# Editing a minibinder against a Bacillales acyl dehydratase

The target is an acyl dehydratase from Bacillales: MEIGQTLEPLQKEEITHTQLVRYAGASGDFNPIHTVVPFAEAAGLGGVIAHGMLVMGFVGQAIGQWFEVKNLKKFTTRFKAMTRPGERITIQGRVVDENETCWICEAEAVNESAEVKVKAFFEIKK

The starting minibinder is: SEEGRKRYRVRATQRSLDPDGVTVTVEVDRIPLATARQHARNFRPFLEDPARRALLSAFPKGPVTVEVEIIELPPQ

Every structure and binding effect described here is a computer prediction, not a measurement.

## Round 1: V22E/T25M

In the V22E/T25M variant, predicted recognition of the target is far poorer than in the starting design. Binder V22, in the loop before strand 2, rests against target L72, K73 and K74, whereas glutamate reaches only K73. On binder strand 2, M25 keeps threonine's backbone hydrogen bonds to target F75 and T77. Lost nonpolar packing at position 22 is a plausible cause, though the edits are not separated. The start remains the working design.

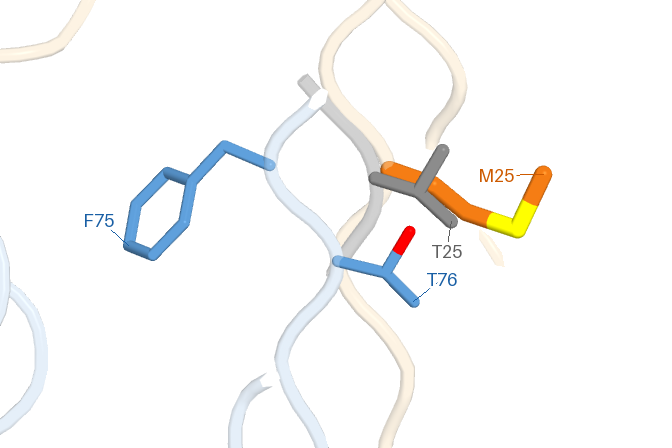
T25M beside target F75 and T76, with the old side chain gray, the new one orange and target residues blue. Each close-up shows one of several predicted models, with close polar atoms joined by dashes; the text goes by what most predictions agree on, which may be fewer bonds.

## Round 2: V26I

With V26I, interaction with the target is expected to be essentially unaffected. This strand 2 side chain sits against target M53, M56 and F79 as either valine or isoleucine. The hydrophobic patch seems to accept the extra carbon without rewarding it, and V26 stays.

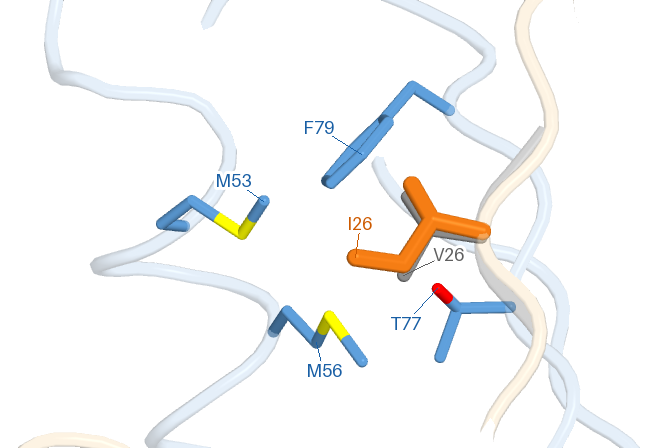
V26I with target M53, M56, T77 and F79.

## Round 3: V26L/L55V

The predicted effect of V26L/L55V is that binding gets neither stronger nor weaker. Leucine at binder position 26 meets the same partners as valine. In binder helix 2, shortening L55 to valine keeps target Y23 but gives up A26 and S27, and binder V24 also slips off target F75. Those losses may be cheap or may be offset by the larger L26. Neither edit is kept.

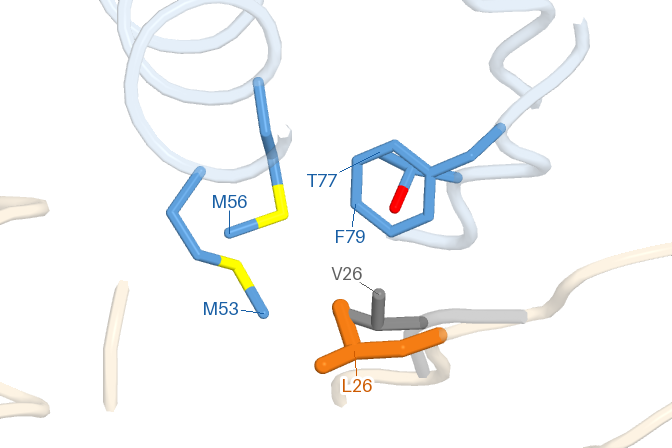
V26L with target M53, M56, T77 and F79.

## Round 4: A58V

Consider A58V, which is predicted to improve binding. In the loop after binder helix 2, alanine only grazes target G60, V69 and L72, while valine settles against them and reaches F75. Nearby, binder S57 gains a hydrogen bond to the backbone of target G57, although binder F59 leaves target F75. The branched side chain probably fills a hydrophobic hollow that alanine leaves partly empty. A58V joins the working design.

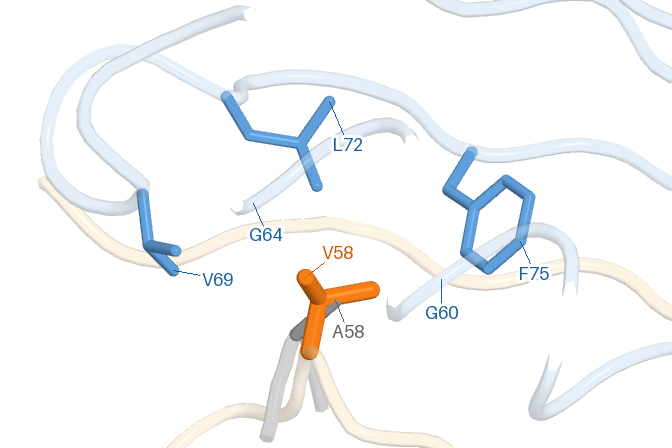
A58V with target G60, G64, V69, L72 and F75.

## Round 5: V24K

V24K gives a large loss in predicted affinity. Valine on binder strand 2 lies against target F75, but lysine leaves that ring and only brushes target V69 and L72. Its neighbours loosen too: binder V22 loses target K73 and K74, and binder V26 loses target M53. A long, charged side chain probably fits badly on this nonpolar surface, so V24 stays.

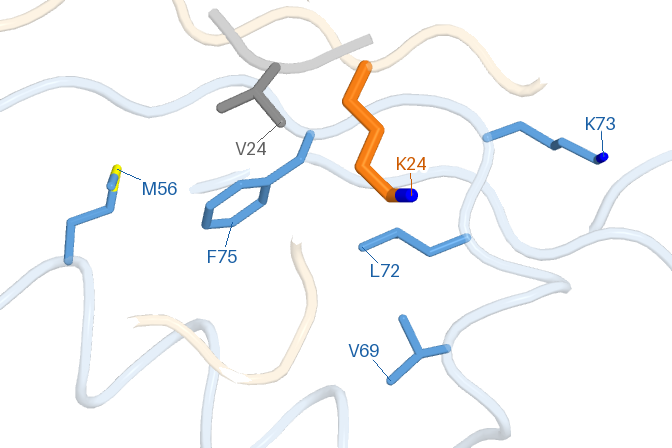
V24K with target M56, V69, L72, K73 and F75.

## Round 6: N42A

In the N42A variant, modelled recognition of the target is about equal to that of the working design. N42, in binder helix 1, makes a hydrogen bond to target D29 that alanine cannot. The binder's loop also trades contacts, with S57 letting go as L56 and F59 engage. The hydrogen bond appears dispensable, perhaps because water can replace it, but the edit is not adopted.

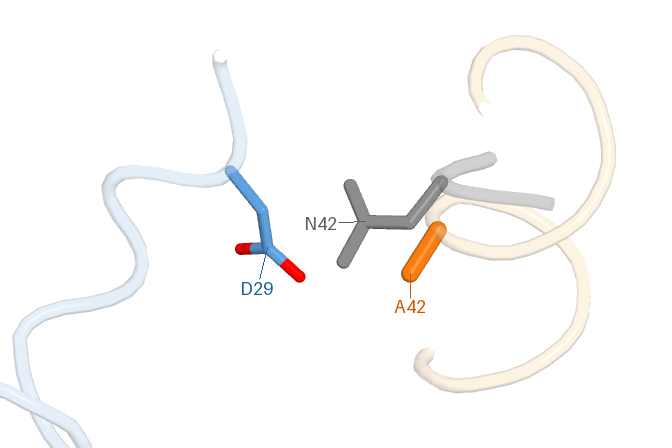
N42A with target D29.

## Round 7: V58N

With V58N, interaction with the target is predicted to be disfavoured. Binder V58 nestles among target G60, V69, L72 and F75, whereas asparagine hardly reaches V69. Binder F59 moves onto target V69 and L72, but does not make up the difference. Since the two side chains are similar in size, the polar amide is the likely problem. V58 stays.

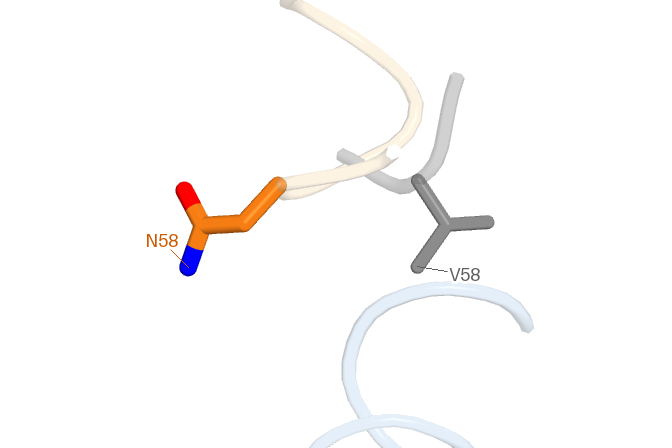
V58N with the old binder laid onto the new pose and no target residue close enough to draw.

## Round 8: E27I/P45R

The computed effect of E27I/P45R is that binding gets stronger. On binder strand 2, isoleucine gives up glutamate's salt bridge to target R78, yet still lies against that arginine and keeps the backbone hydrogen bonds to target T77 and F79. Position 45, in binder helix 1, has no lasting target contact as proline or arginine.

The contacts do not readily explain the gain. Isoleucine suits a strand and removing proline can steady a helix, so the binder may hold its shape better, but neither edit can be credited alone. Both are carried forward.

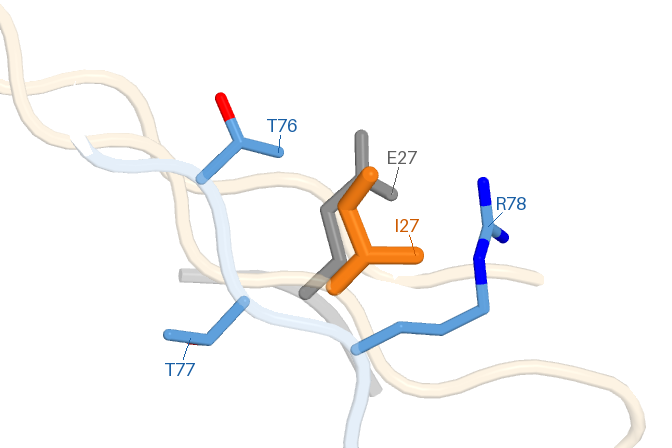
E27I with target T76, T77 and R78.

## Round 9: V26I/R52H

Consider V26I/R52H, which tends to leave predicted binding alone. Binder I26 again covers target M53, M56 and F79. In binder helix 2, R52 lies along target S27 and G28 and hydrogen bonds to their backbone, while histidine only skims S27. Because V26I alone is neutral in round 2, these arginine contacts seem to add little. The working design is unchanged.

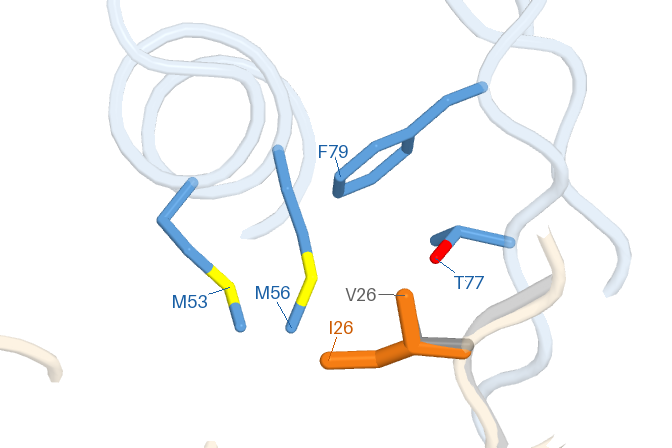
V26I with target M53, M56, T77 and F79.

## Round 10: V24E/L56F

V24E/L56F brings a large drop in predicted affinity. Binder E24 still touches target F75, but places a carboxylate by a nonpolar ring. In the binder's loop, replacing L56 with phenylalanine shifts its contact from target G57 to M53, and binder V26 loses hold of that methionine. Given V24K, the charge at position 24 is a reasonable suspect, though the bulky F56 may contribute. Both edits are dropped.

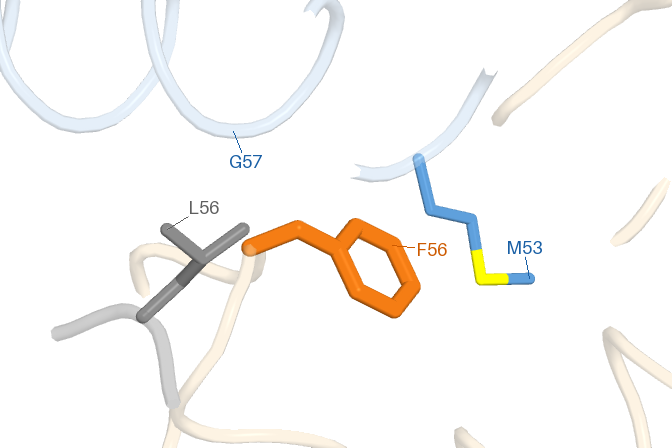
L56F with target M53 and G57.

## Round 11: L56I/S57Q

In the L56I/S57Q variant, predicted recognition of the target improves over the working design. Binder I56 keeps leucine's contact with target G57 and adds target M56. Q57, like the serine it replaces, stays at the fringe, just brushing target G64 and V69. Binder V58 picks up target V69, and binder F59 returns to target F75 as binder V24 eases off it. A better seated loop may explain the gain, and the edits enter the working design as a pair.

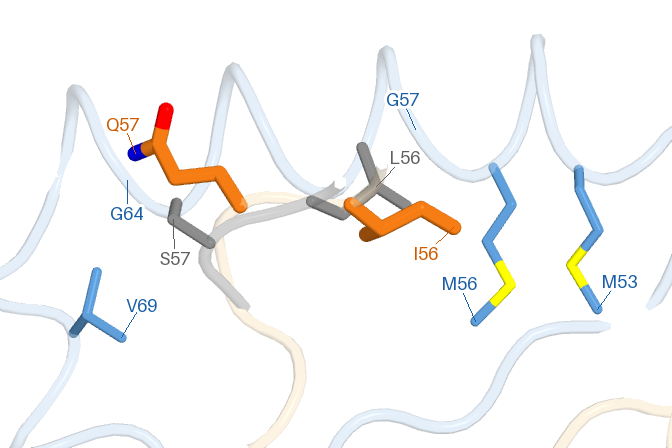
L56I/S57Q with target M53, M56, G57, G64 and V69.

## Round 12: V22F/V26T

With V22F/V26T, interaction with the target is expected to be disfavoured. Binder F22 holds target L72 and K73 but loses K74, and the backbone hydrogen bonds from binder D20 and T23 to target K73 disappear. Binder T26 retains target F79 but loses M53 and M56. The large ring may pry open the end of the strand pairing, and threonine's hydroxyl probably suits the methionines poorly. Neither edit is kept.

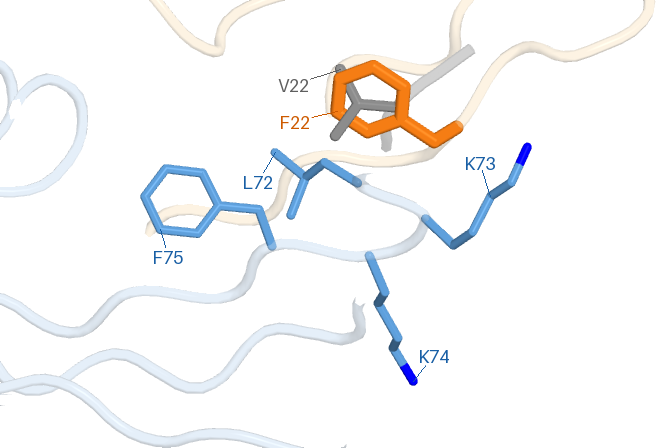
V22F with target L72, K73, K74 and F75.

## Round 13: V24M/T25Y

The modelled effect of V24M/T25Y is that binding gets weaker. Binder M24 presses on target F75, which valine now only grazes. Binder Y25 preserves the strand pairing and the contact with target T76, and adds target K74. These fuller contacts do not explain the loss. One possibility is that replacing two β-branched residues makes strand 2 less stable. The working design keeps V24 and T25.

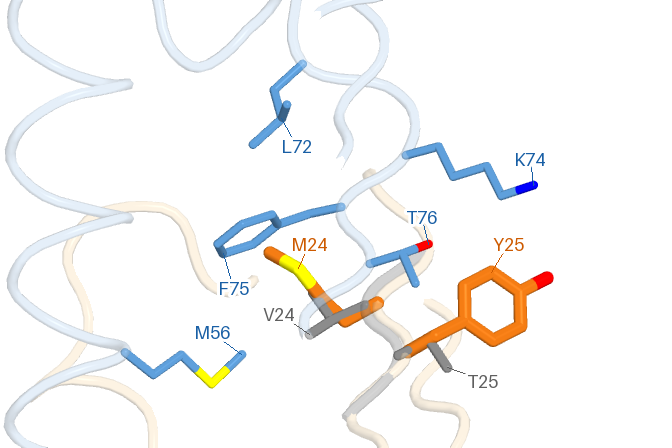
V24M/T25Y with target M56, L72, K74, F75 and T76.

## Round 14: V26I/I56V

Consider V26I/I56V, which leaves predicted binding about where it is. Binder I26 keeps valine's usual partners. Trimming binder I56 to valine retains target G57 but gives up target M56, while binder V24, F46 and V58 gain contacts that may compensate. The working design keeps V26 and I56.

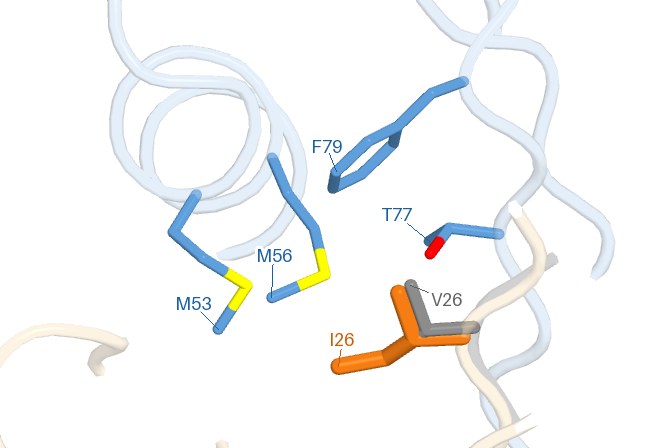
V26I with target M53, M56, T77 and F79.

## Round 15: V24M/V58Y

V24M/V58Y leads to a large loss of computed affinity. Binder M24 lies more firmly than valine against target M56 and F75. Binder Y58 hydrogen bonds to the backbone of target G60, I63 and G64, but lacks valine's contact with F75. Meanwhile, binder I56 loses target G57, and binder F59 loses target M56 and F75. Tyrosine may be too large to let the loop sit down, although V24M also appears in the weaker round 13 variant and may share the blame. Both are discarded.

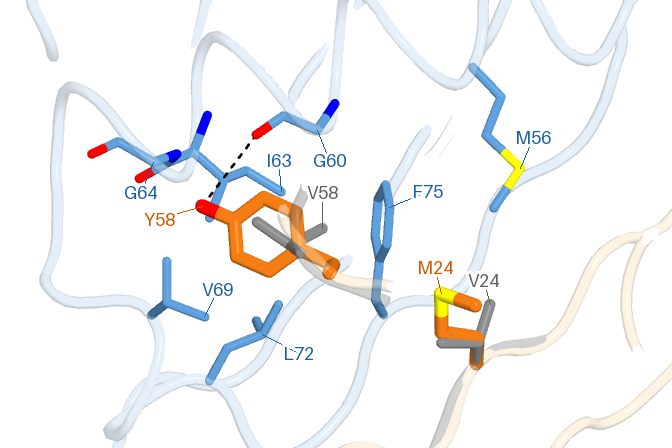
V24M/V58Y with target M56, G60, I63, G64, V69, L72 and F75.

## Round 16: T23D/F43M

In the T23D/F43M variant, predicted recognition is poorer than in the working design. Binder D23 keeps the backbone hydrogen bonds to target K73 and F75, though aspartate generally suits strands less well than threonine. In binder helix 1, F43 covers target M53 and F79, whereas methionine scarcely reaches M53, and binder V26 loses that residue too. The missing ring plausibly leaves this patch underfilled. Neither edit is carried forward.

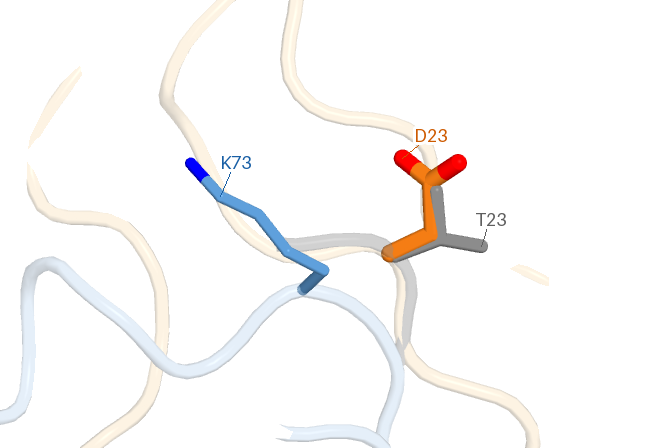
T23D with target K73.

## Round 17: D20P/F43L

With D20P/F43L, interaction with the target is predicted to be disfavoured. Proline at binder loop position 20 loses the backbone hydrogen bond to target K73, and binder V22 comes away from target L72 and K74. Binder L43, like methionine, loses target F79 and makes only glancing contact with M53. Both replacements suggest that the aromatic ring matters, though neither is tested alone. D20 and F43 stay.

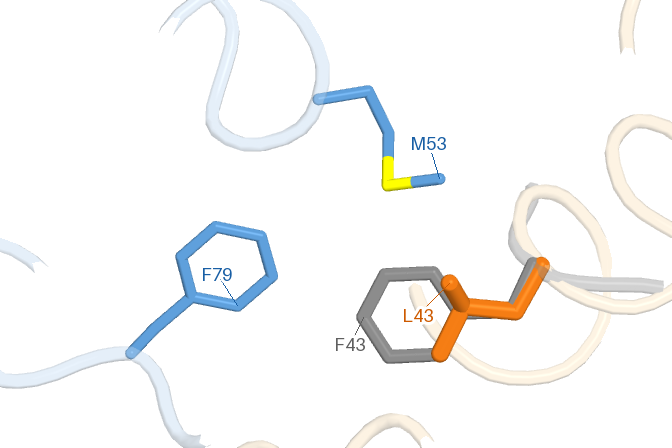
F43L with target M53 and F79.

## The final design and what the target wants

The best design comes from round 11 and carries E27I/P45R/L56I/S57Q/A58V. It is predicted to bind far better than the start, with a confidently modelled interface.

Its sequence is: SEEGRKRYRVRATQRSLDPDGVTVTVIVDRIPLATARQHARNFRRFLEDPARRALIQVFPKGPVTVEVEIIELPPQ

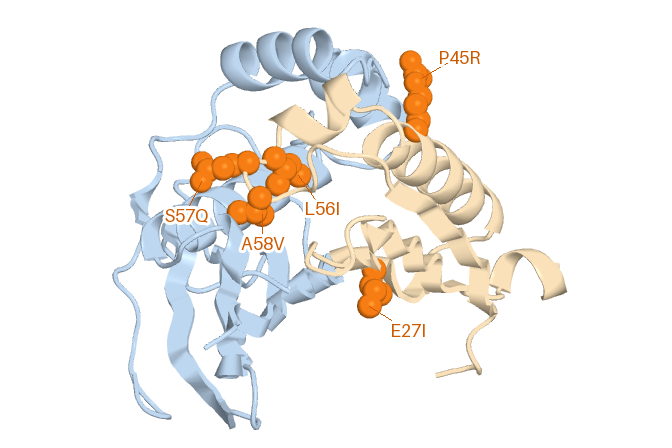
The whole final complex, with the target pale blue, the binder pale orange and side chains that differ from the start shown as orange spheres.

The predictions favour a binder strand that pairs with the target's K73 to F79 strand through the backbone of positions 23, 25 and 27. Compact, β-branched residues do well in and around it: valine at 22 and 24, and threonine at 23 and 25. Isoleucine at 27, together with arginine for proline at 45, is favoured even at the cost of a salt bridge.

Over target M53, M56 and F79, the models favour nonpolar cover, with valine, isoleucine or leucine at binder position 26 and phenylalanine at 43. The clearest gain from a single edit is valine at binder position 58, which suits the hollow by target G60, V69, L72 and F75 better than alanine or asparagine. Binder I56 and F59 extend that loop's packing, while the hydrogen bonds from binder N42 and R52 appear optional.

The predictions argue most directly against lysine at binder position 24 and asparagine at 58. Paired edits also caution, less certainly, against charge or bulk at 22 and 24, larger residues at 25, a polar residue at 26, tyrosine at 58 and loss of the ring at 43.